Target, bacterial ribosome-binding factor A: MNGSIRTEKVAQTIRETLMNVLLRDVSDPRLSEVMVTDVKVSKDLHLARVYYDTRDGAALEEKKQKEIEKGLKSATPFLRRKIGEAMATKFTPDLRFERDTHSGEVAHLMSLMDQISHQDTSTSSEE

Starting binder, a nanobody: EVQLVESGGGLVQAGGSLRLSCVASGITIENDWLAWYRQPPGNERDWVATILGDRTWYADSVKGRFTVSRDNAKNTLYLQMNSLEPEDTATYYCWDRRRRIWGQGTLVTVSS

Predicted complex (target, then binder):
């Protein structure tokens, strides 16, 4: 229970920090329409999986996707530094960026889940 | 010239609602990356909500209570704030990421 609460609080801090940094501090044009949708942190707090989406969503062209990946790789040291500052801690997780291809699929799956279980997909999960 | 002007702030009781507006002039904000921030007294500006195209994102502290929207015909960004809490007391600002400009802010005070 404590580990689940701690990892969730860390994930929340990382998500909000990255959103703020992308909105205010990053000028790389490859990242001009990138949004952080979710963050999942490993139980040992050494890895943060950062899910991102774009304005184009499912219509994102492969060429533009590759440019975004290059931009995120280039920005990773800067983003990690900002996370370390925001957490005011002795550790900063490594970042792994993953495209959130689920924005359209999530809407479809949530419609199906409503038909089956009537559950919200957030906050009730321990993972 | 180019500016963003917020309005709709004021004093409201806990549990109440307010709707903030951010009117853009000198630019067209359709489909742009716009955000609401808030600065509690004596603190840094904190991200509240973002709109990009048709998509919206919220800080966890306001999710389910606040709704960001855009009216392209009026060139206006909105923030509907429901179930207000004293912790929502802050000066609220709109931010245009593309042009890196802030509005002047509008004060929201939530009393218990």
């Amino acid at each position: 229970m404590n580990g689940s609460i701690r990892t969730e609080k860390v994930a929340q801090t990382i998500r909000e920090t990255l959103m703020n940094v992308l909105l205010r501090d990053v000028s790389d044009p490859r990242l001009s329409e990138v949004m952080v949708t979710d963050v999942k942190v490993s139980k040992d707090l050494h890895l943060a999986r950062v899910y991102y989406d774009t304005r184009d969503g499912a219509a994102l062209e492969e060429k533009k996707q590759k440019e975004i990946e290059k931009g995120l790789k280039s920005a990773t040291p800067f983003l990690r530094r900002k996370i370390g500052e925001a957490m005011a801690t002795k550790f900063t997780p490594d970042l792994r960026f993953e495209r959130d291809t689920h924005s359209g699929e999530v809407a479809h799956l949530m419609s199906l889940m409503d038909q089956i279980s009537h559950q919200d997909t957030s906050t009730s999960s321990e993972e | 010239e180019v500016q963003l002007v917020e309005s709709g702030g004021g004093l409201v009781q806990a549990g109440g609602s307010l709707r903030l507006s951010c009117v853009a002039s000198g630019i067209t904000i359709e489909n742009d990356w716009l955000a609401w921030y808030r600065q509690p007294p004596g603190n840094e500006r904190d991200w509240v909500a973002t709109i990009l195209g048709d998509r919206t994102w919220y800080a966890d502290s306001v999710k389910g209570r606040f709704t960001v929207s855009r009216d392209n015909a009026k060139n206006t960004l909105y923030l509907q704030m429901n179930s207000l809490e004293p912790e929502d007391t802050a000066t609220y600002y709109c931010w245009d990421r593309r042009r890196r400009i802030w509005g002047q802010g509008t004060l929201v005070t939530v009393s218990s």

The site combines a helical stretch of the target (including Arg15, Glu16, Met19, Leu23 and Arg24), strand residues Met35, Thr37 and Asp53, and loops carrying Val26, Glu33 and Arg55. Its hydrophobic side chains lie among charged ones. Residues are numbered sequentially along each chain, without an antibody numbering scheme. Every structure and binding outcome here comes from computation, with nothing measured. Each round edits the binder and compares the result with the working design, the best so far, which is initially the starting nanobody.

In round 1, the binder bearing p.Asn31Asp in CDR1 and p.Leu52Pro in CDR2 is predicted to hold the target far less well than the working design. Binder Asn31 has a backbone hydrogen bond with target Arg55, whereas aspartate only grazes it. Binder Leu52 rests against target Glu33, Met35 and Arg55, and proline keeps only Met35. Proline may also strain the loop. Both edits are dropped.

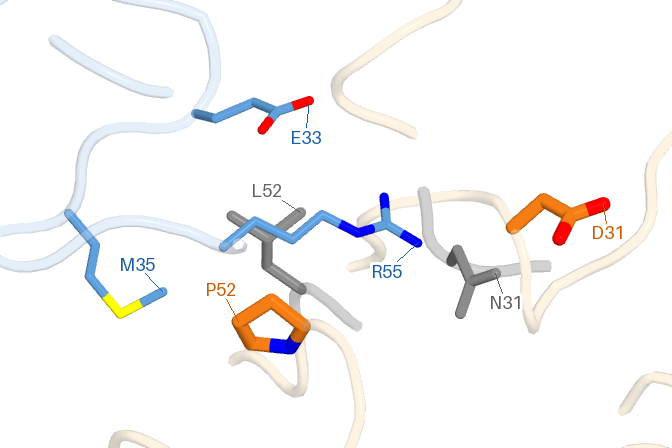
The edits p.Leu52Pro and p.Asn31Asp beside target Glu33, Met35 and Arg55, with old side chains gray, new ones orange and target residues blue. Each close-up shows one of several predicted models, with close polar atoms joined by dashes; the description keeps to bonds found in a majority of the models.

Round 2 pairs p.Arg55Ile in CDR2 with p.Arg100Leu in CDR3, a combination predicted to lower affinity sharply. Binder Arg55 forms a salt bridge with target Asp53 and a hydrogen bond to the Thr54 backbone, while binder Arg100 bonds to the backbone of target Arg24 and Val26. Aliphatic side chains can do neither job. The variant has no reliable placement and is discarded.

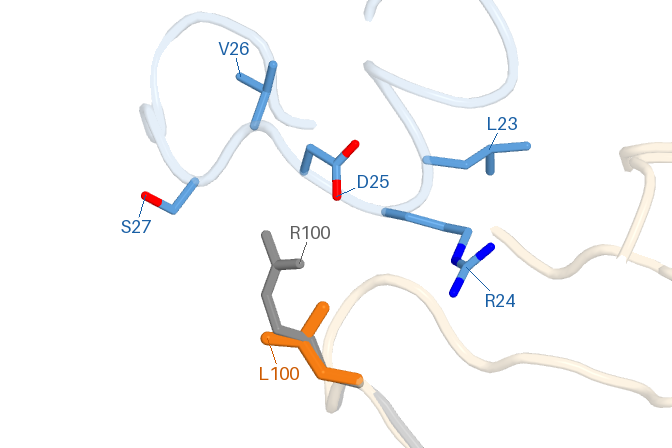
The edit p.Arg100Leu, overlaid on the earlier pose, near target Arg24 and Val26.

With p.Thr50Asp and p.Leu52Val, both in CDR2, modelled binding weakens greatly in round 3. Binder Thr50 lies against target Met19 and Met35, where a carboxylate would probably be costly to bury, and valine has less reach than leucine. These remain inferences, since the rejected variant cannot be positioned with confidence.

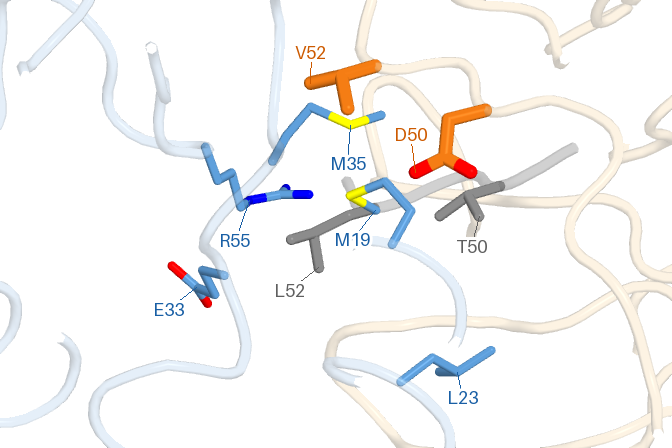
The edits p.Thr50Asp and p.Leu52Val near target Met19, Glu33, Met35 and Arg55.

Round 4 introduces p.Thr50Ala and p.Arg97Phe, giving what is computed to be a much weaker binder. Arg97, in the binder's CDR3, hydrogen-bonds to the backbone of target Leu22 and Val26 while leaning on Leu23 and Ser32. Phenylalanine offers bulk without donors, and alanine offers the target's methionines less surface. No dependable pose emerges, and neither edit stays.

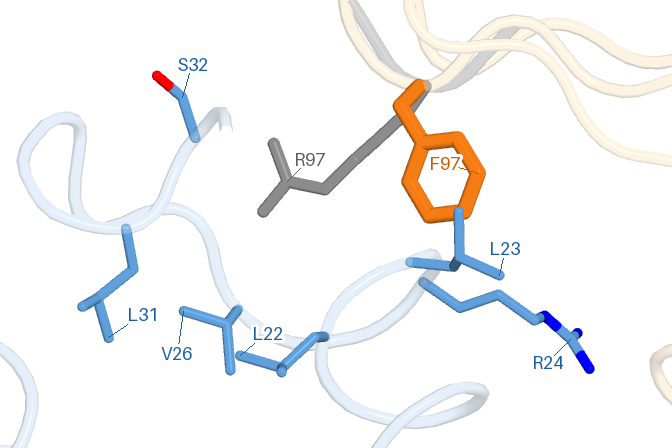
The edit p.Arg97Phe, overlaid on the earlier pose, near target Leu22, Leu23, Val26 and Ser32.

The round 5 variant, p.Tyr58Asp in CDR2 with p.Arg97Gln, is expected to bind less strongly than the working design. Binder position 58 keeps its backbone hydrogen bond with target Arg15. Binder Gln97 finds the backbone of target Ser32 but loses the bonds to Leu22 and Val26, suggesting that arginine's length and multiple donors matter. Binder Tyr37 also loses its bond to target Asn20. The pair is set aside.

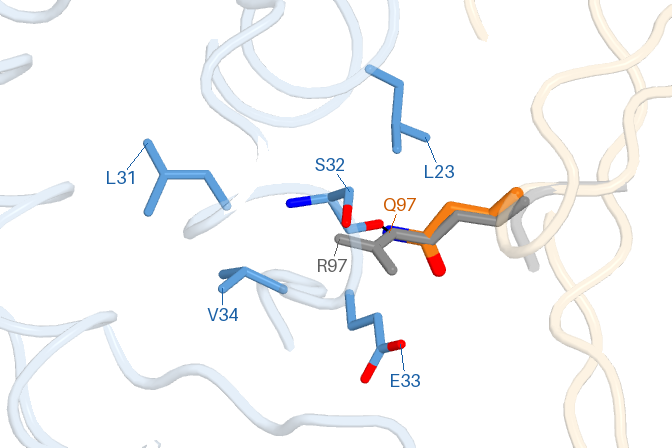
The edit p.Arg97Gln near target Leu23 and Ser32, with the old binder overlaid on the new pose.

In round 6, the binder bearing p.Ala59Lys in CDR2 and p.Trp95Tyr in CDR3 is predicted to hold the target better. Binder Ala59 scarcely reaches target Glu16, whereas lysine forms a salt bridge with it. Binder Tyr95 preserves tryptophan's contacts with target Leu23 and Arg24, including a bond to the Leu23 backbone, which binder Arg100 now also reaches. The new charge pair is a plausible contributor, though neither edit is tested alone. Both enter the working design.

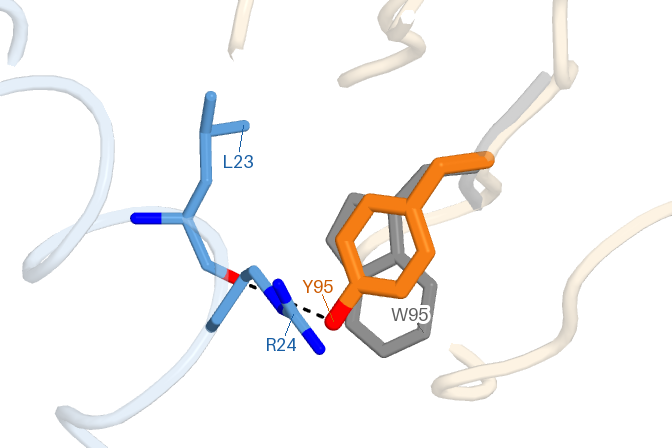
The edit p.Trp95Tyr beside target Leu23 and Arg24.

Round 7 combines p.Trp33Ile in CDR1 with p.Leu52Asn, and the pair is predicted to enhance affinity. Binder Trp33 spreads across target Leu22, Leu23, Ser32 and Glu33, of which isoleucine keeps only Glu33. However, binder Asn52 adds a hydrogen bond to target Arg55, and binder Arg97 gains one to the target Ser32 backbone. Polar pairing may outweigh the lost surface. Both edits are carried forward.

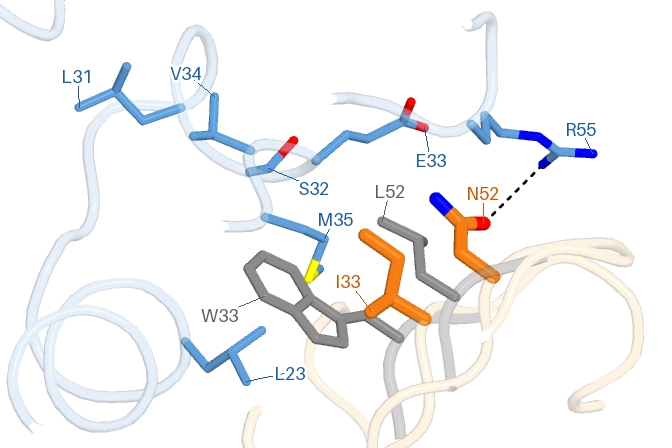
The edits p.Trp33Ile and p.Leu52Asn near target Leu23, Ser32, Glu33 and Arg55.

With the CDR2 edits p.Arg55His and p.Thr56Arg, computed binding falls steeply in round 8. Histidine is shorter than arginine and mostly neutral, so it is unlikely to sustain the salt bridge to target Asp53. Binder Thr56 has no consistent contact to lose. The variant's position is too uncertain to confirm this reading, and it is rejected.

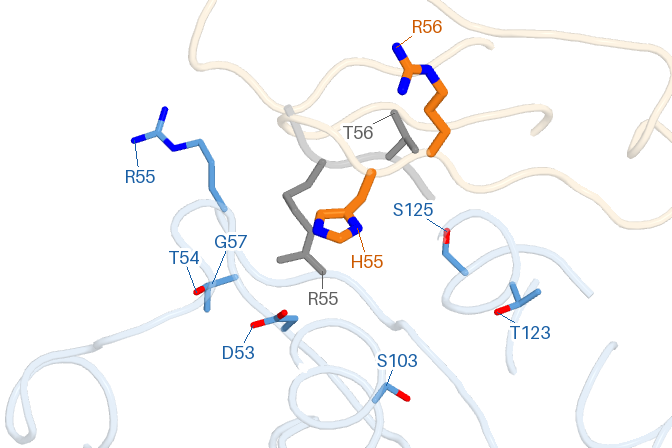
The edits p.Arg55His and p.Thr56Arg near target Asp53, Thr54 and Arg55.

Round 9 tests p.Asn31Glu and p.Lys59Tyr, modelled as a far weaker binder. Binder Glu31 gains a salt bridge with target Arg55. Binder Tyr59 trades the salt bridge to target Glu16 for hydrogen bonds to Gln12 and Glu16, and binder Arg97 loses its bond to target Ser32. The two salt bridges may be unequal in value, but the contacts hardly explain so large a drop. Neither edit is kept.

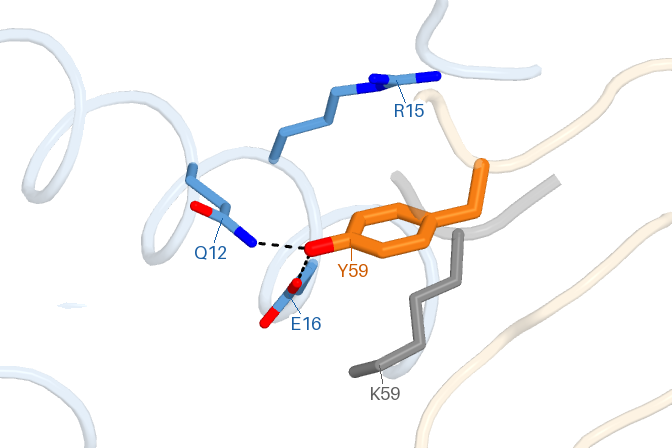
The edit p.Lys59Tyr beside target Gln12, Arg15 and Glu16.

The round 10 variant, p.Thr50Ser with p.Tyr95Trp, is expected to bind much less strongly. Serine lacks threonine's methyl group, and binder position 50 loses its contact with target Met35. The restored binder Trp95 still bonds to the target Leu23 backbone but leans on Arg24 instead of Leu23, and the bond from binder Arg97 to target Ser32 disappears. Looser hydrophobic packing may be responsible. The working design stands.

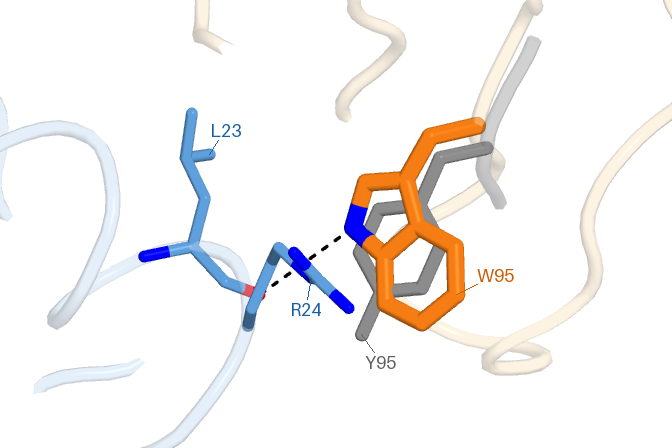
The edit p.Tyr95Trp beside target Leu23 and Arg24.

In round 11, the binder bearing p.Trp57Phe in CDR2 and p.Arg97Glu is predicted to grip far less well. Binder Phe57 keeps target Met35 and exchanges Thr54 for Thr37. Binder Glu97 loses the bonds to the backbone of target Leu22, Val26 and Ser32, as expected of a carboxylate that cannot donate to carbonyls. The pose shifts, and both edits are dropped.

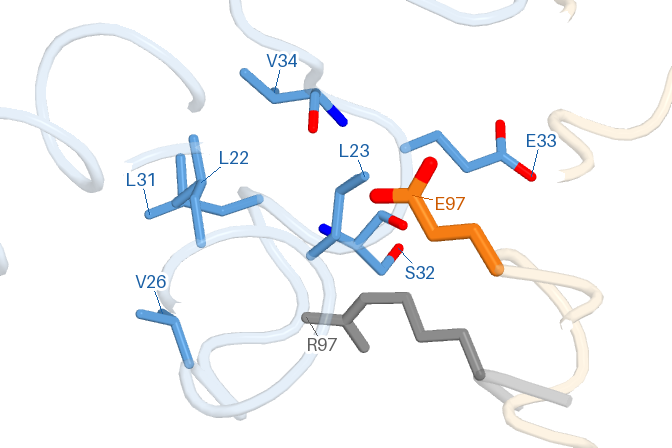
The edit p.Arg97Glu near target Leu22, Val26 and Ser32.

Round 12 brings p.Asp54Glu and p.Trp57Tyr to CDR2, a pairing predicted to raise affinity. Binder position 54 has no lasting contact either way. Where binder Trp57 meets target Met35 and Thr54, tyrosine covers Met19, Met35, Thr37 and Asp53 and hydrogen-bonds to Asp53. A ring tipped with a hydroxyl seems well suited to this boundary between hydrophobic and acidic surface, although the edit is not isolated. Binder Asn52 also gains a bond to target Glu33. Both edits join the working design.

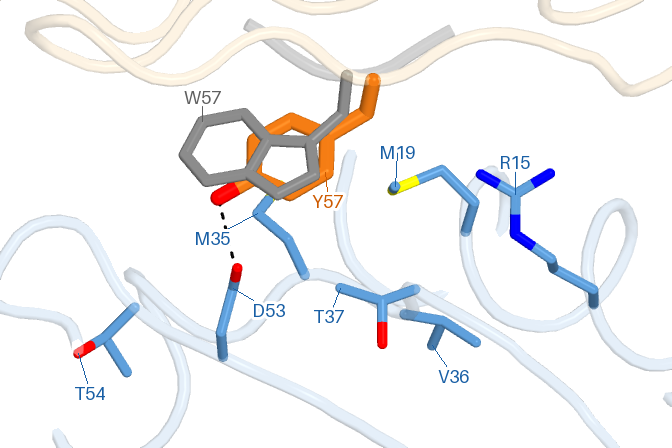
The edit p.Trp57Tyr beside target Met19, Met35, Thr37 and Asp53.

With p.Asn52Trp and p.Lys59Ala, modelled binding weakens in round 13. Binder Trp52 touches target Glu33, Met35, Thr54 and Arg55 but lacks asparagine's hydrogen bonds to Glu33 and Arg55. Binder Ala59 gives up the salt bridge to target Glu16. Extra bulk apparently does not repay these polar losses, and the pair is discarded.

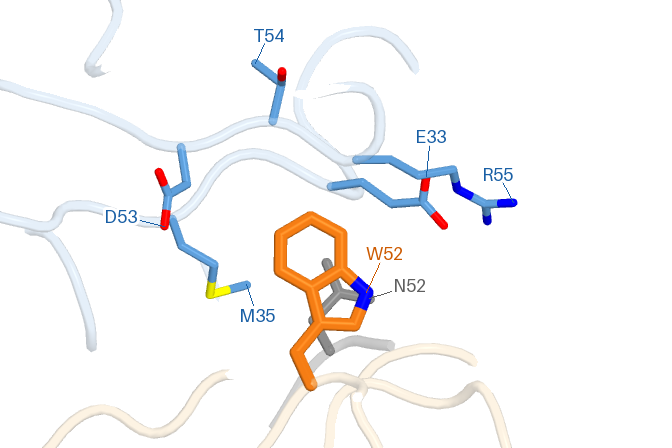
The edit p.Asn52Trp near target Glu33, Met35, Thr54 and Arg55.

Round 14 applies p.Tyr57Lys and p.Arg100Glu, yielding a far poorer binder by prediction. Lysine removes the ring covering the target's methionines, and glutamate cannot replace arginine as a donor to the backbone of target Arg24 and Val26. Either change could explain why no credible pose is found. Neither is retained.

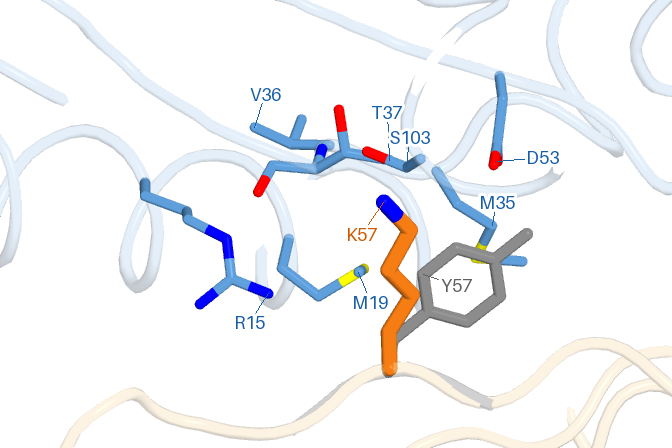
The edit p.Tyr57Lys, overlaid on the earlier pose, near target Met19, Met35 and Asp53.

The round 15 variant, p.Asn31Asp with p.Asn52Glu, is expected to bind less strongly. Binder Asp31 again loses the backbone bond with target Arg55. Binder Glu52 forfeits both of asparagine's hydrogen bonds and brings a negative charge close to target Glu33, which probably repels it. The working design is unchanged.

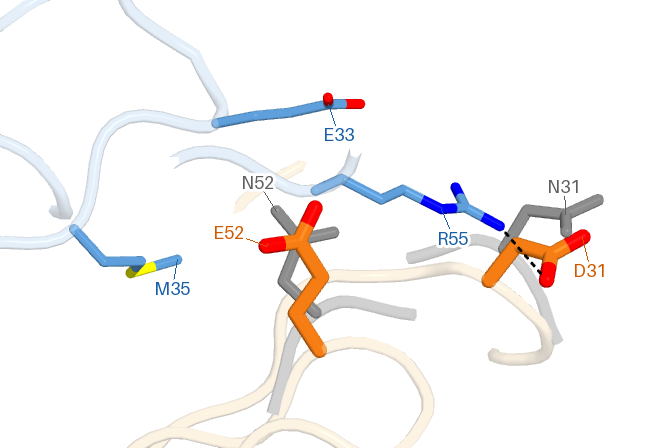
The edits p.Asn52Glu and p.Asn31Asp beside target Glu33, Met35 and Arg55.

In round 16, the binder bearing p.Tyr57Asn and p.Arg100Asn is predicted to hold on far less well. Binder Asn57 bonds to target Arg15 and the Val36 backbone but abandons tyrosine's contacts, and binder Asn100 has no stable partner. Both amides seem too small for the roles they inherit, and both are rejected.

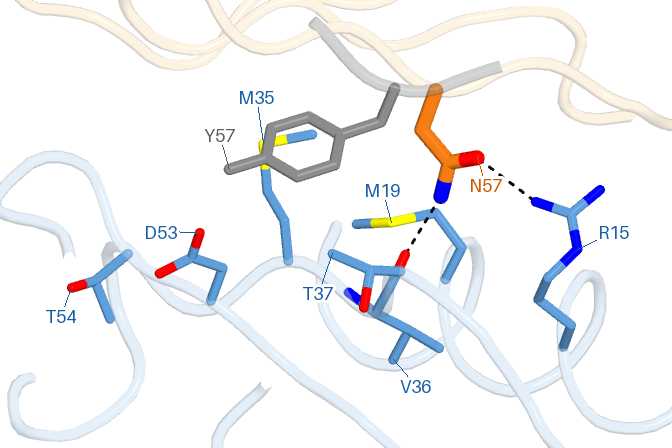
The edit p.Tyr57Asn near target Arg15, Met35, Val36 and Asp53.

The best design overall comes from round 12 and carries p.Trp33Ile, p.Leu52Asn, p.Asp54Glu, p.Trp57Tyr, p.Ala59Lys and p.Trp95Tyr. It is predicted to bind far better than the start, with a confidently modelled interface.

Final sequence: EVQLVESGGGLVQAGGSLRLSCVASGITIENDILAWYRQPPGNERDWVATINGERTYYKDSVKGRFTVSRDNAKNTLYLQMNSLEPEDTATYYCYDRRRRIWGQGTLVTVSS

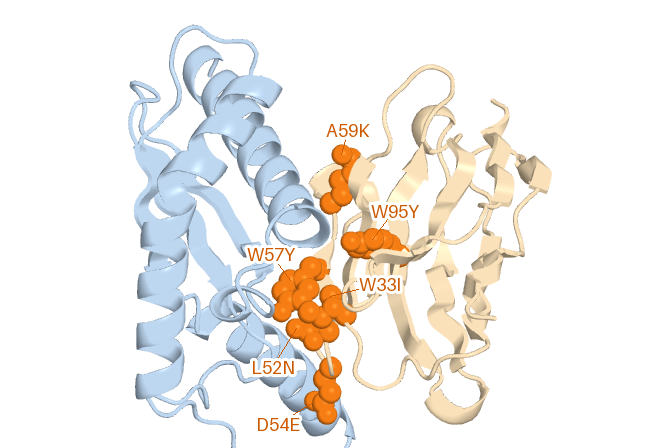
The whole final complex, with the target pale blue, the binder pale orange and side chains that differ from the start as orange spheres.

The predictions favor a binder that covers the target's hydrophobic residues and pairs with the polar groups around them. Binder framework residues Tyr37, Trp47 and Trp102, together with Tyr95, supply aromatic cover across target Met19, Leu23 and Arg24. Binder Ile33, Thr50 and Tyr57 meet target Met35, with the tyrosine hydroxyl reaching Asp53. Long, positively charged donors are favored at binder positions 97 and 100, facing the target backbone between Leu22 and Val26. Binder Arg55, Lys59 and Asp60 complement target Asp53, Glu16 and Arg15, respectively, while neutral asparagines at binder positions 31 and 52 suit target Arg55, the latter also engaging Glu33.

Because the edits come in pairs, these preferences are inferred. The predictions argue against replacing binder Arg55, Arg97 or Arg100, removing the charge at 59 or the ring at 57, shrinking or charging Thr50, and placing acids at 31 or 52.